User: The target is the bacterial putative septation protein SpoVG.

Target sequence: MTITDVRVRKITKEGKMKAVVSITLDEEFVVHDIKVIEGEKGLFIAMPSRRASDGEYRDIAHPINTGTRGRIQQMILDAYEKAVMQETEDMEEIEDVEETANREEAE

Starting minibinder sequence: SRKAVRRLAKKIIEDVANNAVAMLQRGEEVDEETFLEKIFAALDDYVYDRPELGFTEEDYKKIRKMWSKILKKAKKLAKKKYKAANQ

Folding the sequences together gives this model.
């Protein structure tokens, strides 16, 4: 099983949910609504989840072994960082665009 | 509306706290990352999976920015509920 595409969208500098991601597997299958979240130990991913009949929220798509989970996470985080860097480079042409974006908890 | 956002936040806090208690009762660890995962899962559920409740994209965006209040309240409520159940 090979990730053949990663699309990063809804990038935001505010809050803990940093982006929404879709991945394509073997050019044949897509998983939507993966989230990039900033935790205390850095960025991590959350798989799409649904509320089950018992009221708990459970992943509806997920890797079933730690090797696959780690590889998928790293590929998604690499794509996220690339997308953020591209956005930053575009903003550098607008000389006064300063990111006071580290005000992610300004509520 | 602000009333809708408060209602949505309350629903999320309660669902997440109950989920955390259920996990703790099974001996699972519940850390901040787990709380955050469940908060954003609940947000998606209320806004996108239950459209009859009438929550909007604007409500979603507002909740996404209120994470610190929601996180604090969900943790507090979970601790309270878990202690009460475990007495």
């Amino acid at each position: 099983m090979t990730i053949t595409d990663v699309r990063v969208r809804k990038i935001t500098k505010e809050g803990k949910m940093k982006a929404v991601v879709s991945i394509t597997l073997d050019e044949e299958f897509v998983v939507h609504d993966i989230k990039v979240i900033e935790g205390e130990k850095g960025l991590f991913i959350a798989m799409p989840s649904r509320r089950a009949s018992d009221g708990e929220y459970r992943d509806i798509a997920h890797p079933i072994n730690t090797g696959t989970r780690g590889r998928i996470q790293q590929m998604i985080l690499d794509a996220y960082e690339k997308a953020v860097m591209q956005e930053t480079e575009d903003m550098e042409e607008i000389e006064d665009v300063e990111e006071t974006a580290n005000r992610e908890e300004a509520e | 509306s602000r009333k809708a956002v408060r209602r949505l936040a309350k629903k999320i806090i309660e669902d997440v706290a109950n989920n955390a208690v259920a996990m703790l009762q099974r001996g699972e660890e519940v850390d901040e990352e787990t709380f955050l995962e469940k908060i954003f899962a609940a947000l998606d559920d209320y806004v996108y999976d239950r459209p009859e409740l009438g929550f909007t994209e604007e409500d979603y965006k507002k909740i996404r920015k209120m994470w610190s209040k929601i996180l604090k309240k969900a943790k507090k409520l979970a601790k309270k509920k878990y202690k009460a159940a475990n007495q």

All structures and effects on binding here are computed by a model, not measured. What does the mutation K38L do as a first step?

Expert: Binder Lys38, in helix 2, hydrogen-bonds to the backbone of target Tyr57. The predicted effect of leucine is strongly negative, and the model can no longer place the binder reliably. A leucine side chain cannot donate a hydrogen bond, so an anchor is probably lost.

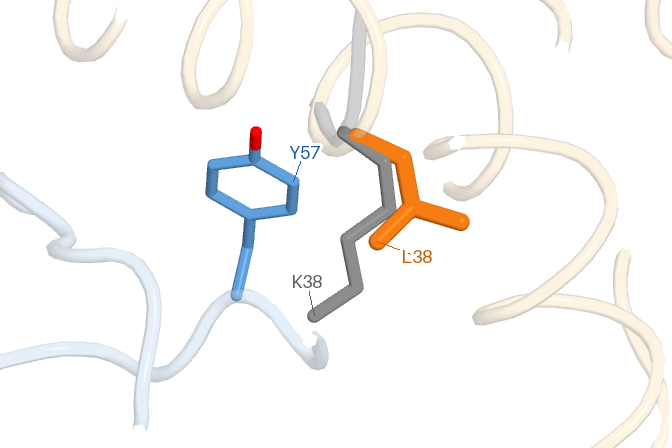
K38L laid onto the earlier design's pose near target Tyr57, with the old side chain gray, the new one orange and the target blue. The close-ups each come from a single predicted structure, whose polar contacts are dashed; only those that persist from model to model count as bonds in the text.

User: What about A42I, also on the starting design?

Expert: Binder Ala42, a turn further along helix 2, rests against target Tyr57. This mutation has a large negative predicted effect. Isoleucine still touches that tyrosine, but binder Asp15 loses its hold on it, binder Asp45 gains a hydrogen bond to it, and binder Asn19 switches a hydrogen-bond partner. The branched side chain may crowd a site that suits alanine.

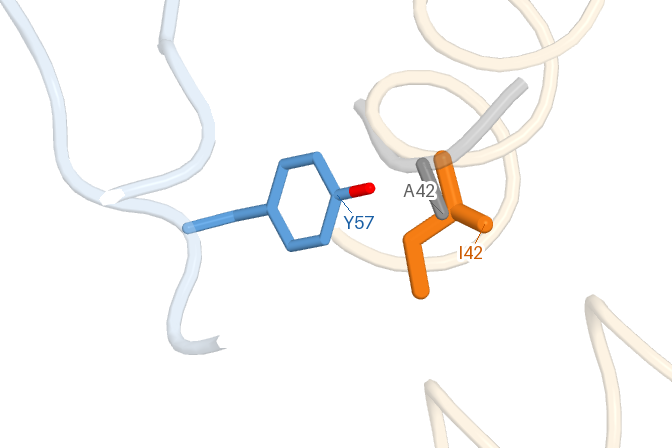
A42I beside target Tyr57.

User: How does R64N fare?

Expert: Binder Arg64, in helix 3, lies against target Met17 and hydrogen-bonds to its backbone. The predicted effect is positive, so this becomes the best design so far and R64N is carried forward. Asn64 bonds to the backbone of target Glu14, Lys16 and Met17, and touches Gly15 and Met17. Its short amide can both donate and accept hydrogen bonds, which likely suits this loop better than a long arginine. Elsewhere, binder Leu36 reaches target Phe44, and binder Glu37 gains a salt bridge with target Arg69.

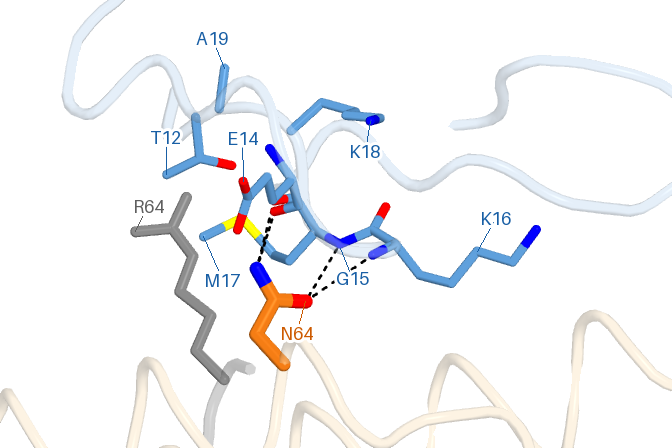
R64N with target Thr12 and the stretch from Glu14 to Ala19.

User: With Asn64 in place, what does Y48R do?

Expert: Binder Tyr48, in helix 2, only grazes target Lys10. The predicted effect is neutral, and tyrosine stays. Arginine puts a positive charge near that lysine with no evident cost, perhaps because both flexible side chains can turn toward water.

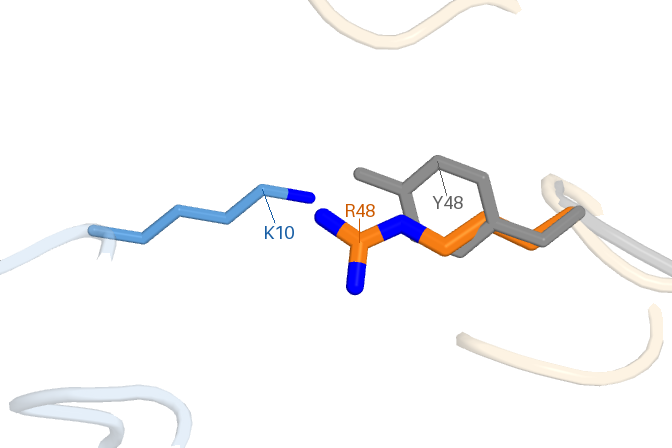
Y48R near target Lys10.

User: And E32D?

Expert: Binder Glu32, in helix 2, touches target Glu40 although both are negatively charged. Shortening it is essentially neutral in the prediction, so glutamate is kept. Aspartate gives up the direct contact but leaves the like charges close together, which may be why little changes.

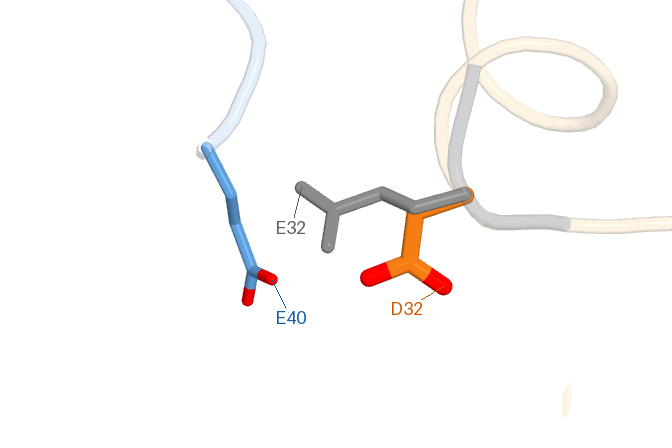
E32D next to target Glu40.

User: What happens with K38M?

Expert: This replaces the binder lysine that bonds to the backbone of target Tyr57. Against the best design so far, the predicted effect is negative. Methionine finds no lasting contact with the target. It approaches lysine in length but, like leucine, lacks the charged amino group, suggesting that the polar tip is what matters here.

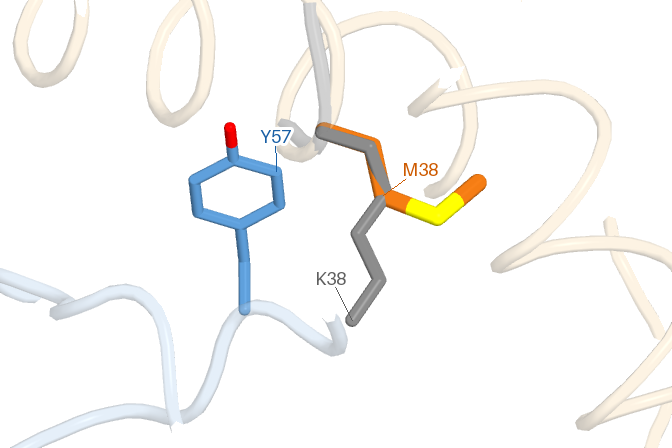
K38M with target Tyr57.

User: What does the step to E57M bring?

Expert: The binder's Glu57, in helix 3, forms a salt bridge with target Lys10. The predicted effect is strongly negative. Methionine has no stable partner on the target, and although binder Tyr48 picks up a hydrogen bond to Lys10, that apparently cannot replace the charge pair.

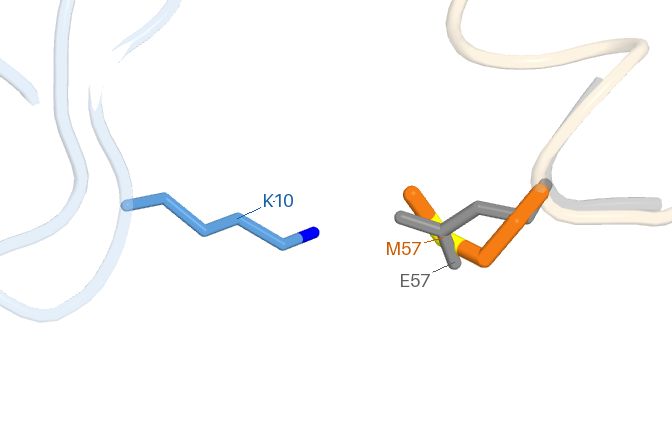
E57M near target Lys10.

User: How about N19M?

Expert: From helix 1, binder Asn19 hydrogen-bonds to the backbone of target Gly55 and Tyr57 and leans on Glu56. Methionine has a large negative predicted effect. It touches target Glu56 and Tyr57 but makes neither backbone bond. Binder Asp15 also loses its packing against Tyr57, as does binder Tyr60 against target Met17. Nonpolar contact seems a poor substitute for an amide paired with the backbone.

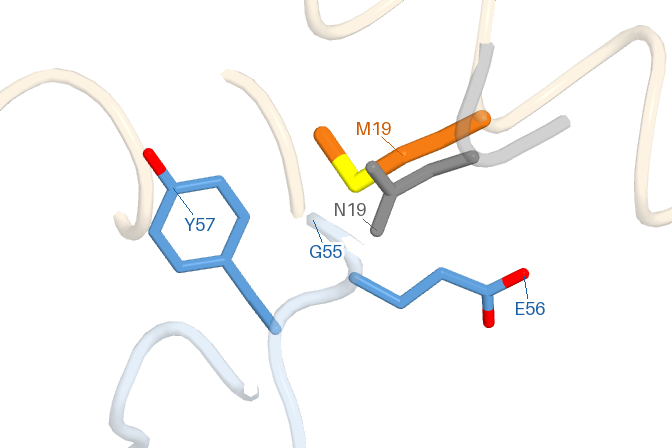
N19M alongside target Gly55, Glu56 and Tyr57.

User: What is predicted for E32Y?

Expert: Binder Glu32 sits against target Glu40. With tyrosine there, the predicted effect is sharply negative. No dependable binding arrangement emerges, so there are no new contacts to interpret. Since the smaller aspartate is tolerated, the ring may be too bulky, or the acidic group may matter.

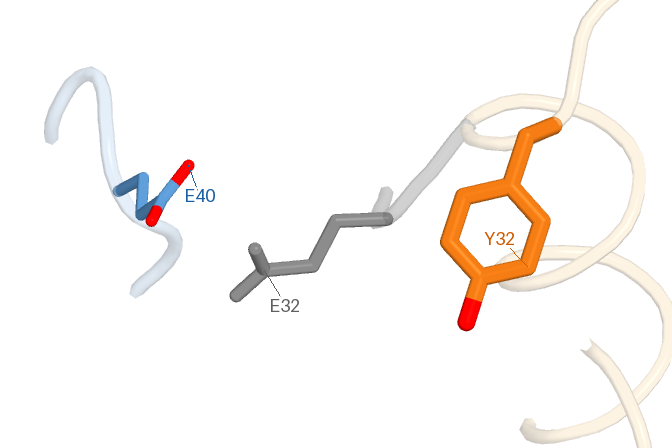
E32Y laid onto the earlier design's pose, with target Glu40.

User: What does D15F do?

Expert: Binder Asp15, in helix 1, touches target Tyr57 and hydrogen-bonds to it. The effect is predicted to be strongly negative. Phenylalanine still meets the tyrosine, but without the hydrogen bond. The binder shifts, and its Asn19 loses its contacts with target Gly55, Glu56 and Tyr57. Making room for the ring probably pulls this polar network apart.

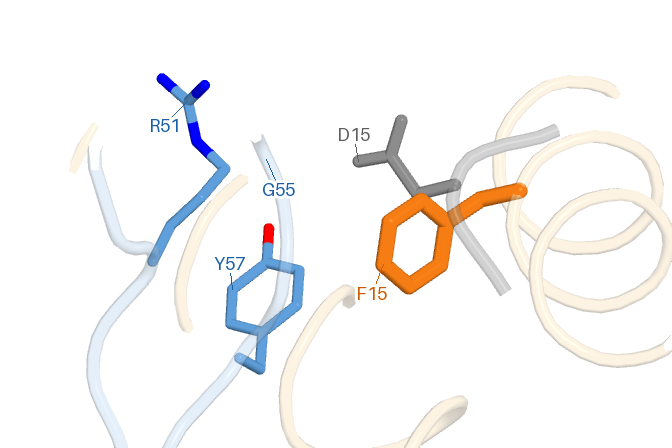
D15F among target Arg51, Gly55 and Tyr57.

User: And W67A?

Expert: Binder Trp67, in helix 3, lies against target Gly15 and Lys16. Here the predicted effect is positive, and W67A joins R64N in the best design so far. Alanine retains contact with Lys16, while new hydrogen bonds link binder Glu32 to the backbone of target Glu40 and binder Tyr48 to target Lys10. Removing the large ring may let the binder settle more comfortably against the loop, with benefits elsewhere on the interface.

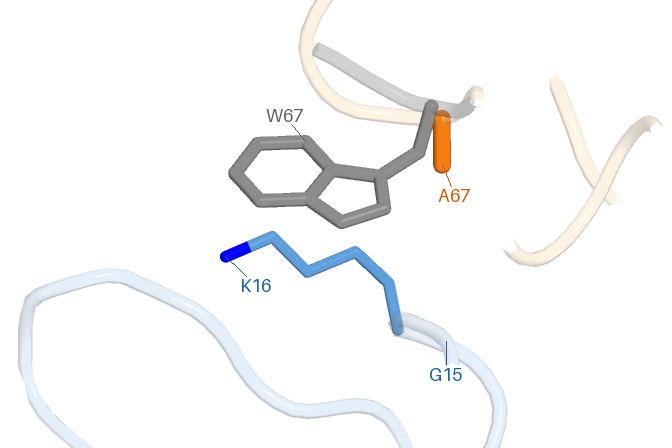
W67A beside target Gly15 and Lys16.

User: On that design, how does L36F fare?

Expert: Binder Leu36, in helix 2, nestles among target Lys16, Ile37 and Phe44. The predicted effect is large and negative, leaving the binder's placement uncertain. Both side chains are hydrophobic, so the likely problem is fit, with a rigid ring too broad for the space that leucine fills.

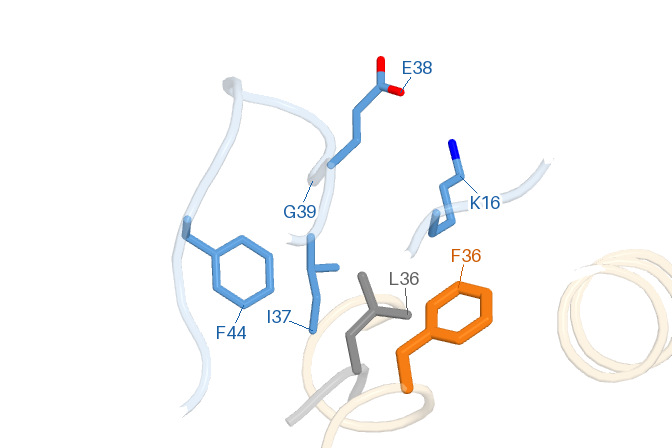
L36F with target Lys16, Ile37, Glu38, Gly39 and Phe44.

User: What about E32L?

Expert: Binder Glu32 now touches target Gly39 and Glu40 and hydrogen-bonds to the Glu40 backbone. Leucine's predicted effect is strongly negative, and the model finds no trustworthy docking. The mutation removes a like-charge pairing, but it also removes the group making that backbone bond, which may count for more.

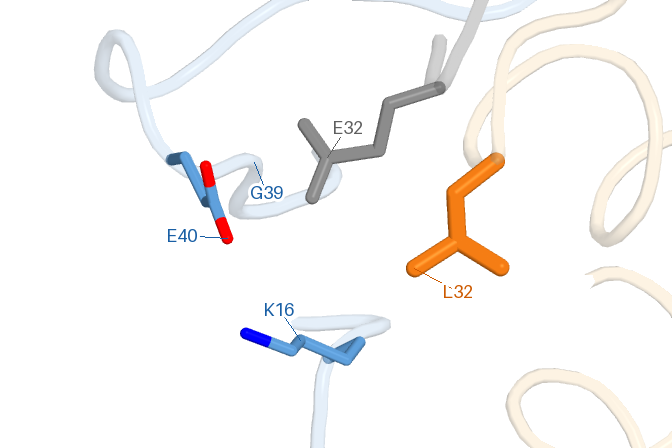
E32L laid onto the earlier design's pose, with target Lys16, Gly39 and Glu40.

User: And E32K at the same position?

Expert: This reverses the charge of the binder glutamate that contacts target Gly39 and Glu40. Again the predicted effect is strongly negative, with no reliable bound structure. Lysine might look like a natural partner for Glu40, but it cannot accept a backbone hydrogen bond, and target Lys16 is also nearby. Of the replacements tried, only aspartate is tolerated, which points to a preference for a carboxylate.

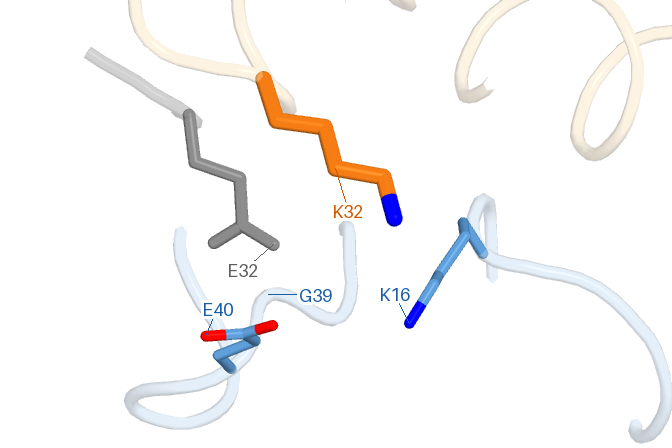
E32K laid onto the earlier design's pose, with target Lys16, Gly39 and Glu40.

User: What happens with K65N?

Expert: Binder Lys65, in helix 3, lies along target Glu14 and forms a salt bridge with it. The step has a large negative predicted effect, and the modelled complex is too uncertain to read contacts from. Asparagine is shorter and uncharged, so losing the salt bridge is a plausible cause.

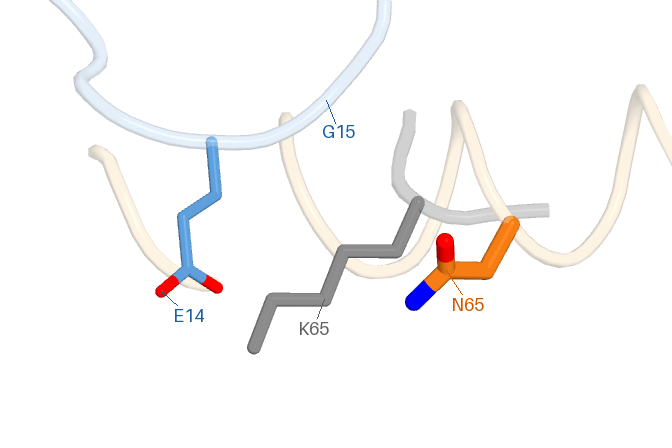
K65N near target Glu14 and Gly15.

User: What does E33Y do?

Expert: Binder Glu33, in helix 2, rests against target Phe44. The predicted effect of tyrosine is strongly negative, and the binder has no well-defined position. The contacts do not explain why, though the ring could be too large or the lost charge could matter.

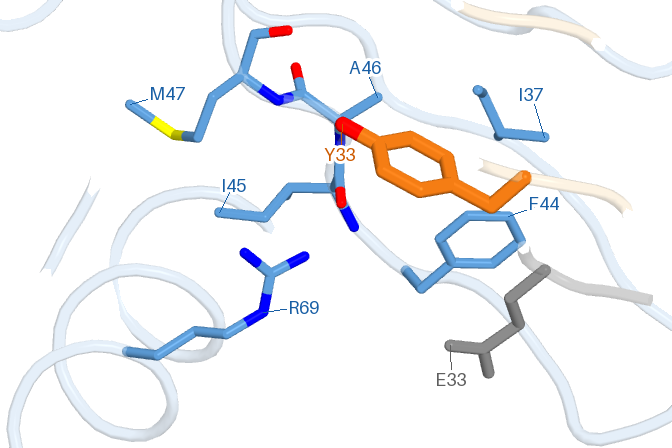
E33Y laid onto the earlier design's pose, with target Ile37, Phe44 to Met47, and Arg69.

User: Which design is best overall?

Expert: The one carrying R64N/W67A, which is predicted to be far better than the start and has a confidently modelled interface.

Its sequence: SRKAVRRLAKKIIEDVANNAVAMLQRGEEVDEETFLEKIFAALDDYVYDRPELGFTEEDYKKINKMASKILKKAKKLAKKKYKAANQ

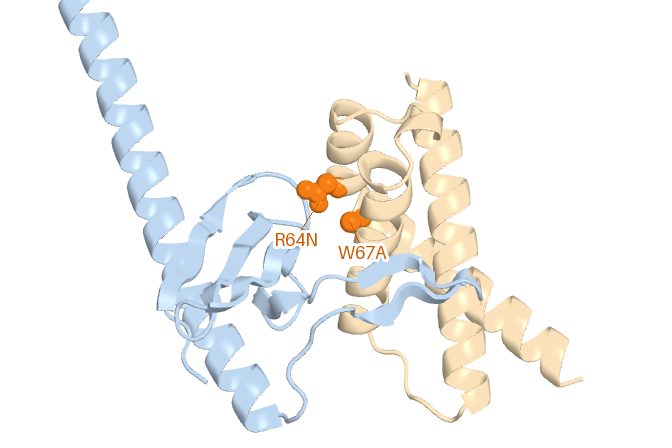
The whole final complex, with the target pale blue, the binder pale orange and the R64N/W67A side chains as orange spheres.

User: What does this target want from a binder?

Expert: The predictions favor a closely fitted hydrophobic center surrounded by specific polar contacts. Binder Leu36 and Phe40 cover the patch around target Ile37, and position 36 prefers leucine to phenylalanine. Around target Gly55 to Tyr57, the favored binder residues are the hydrogen-bonding Asp15, Asn19 and Lys38, with a small alanine at 42. Along the target loop from Glu14 to Met17, they are a short amide at 64 to pair with the backbone and a small side chain at 67.

For charge, the predictions favor binder Lys65 opposite target Glu14, an acidic residue at 32 and glutamate at 33. They also favor binder Glu57, although its salt bridge to target Lys10 is not among the final model's contacts. Binder Arg26, Glu37 and Asp44 pair with target Glu56, Arg69 and Lys35 respectively, but like Phe40 they are not varied, so their importance is untested.

The changes to avoid are swapping these hydrogen-bonding or charged side chains for hydrophobic ones, adding bulk at binder positions 36, 42 or 67, and reversing a charge merely because a like charge sits nearby.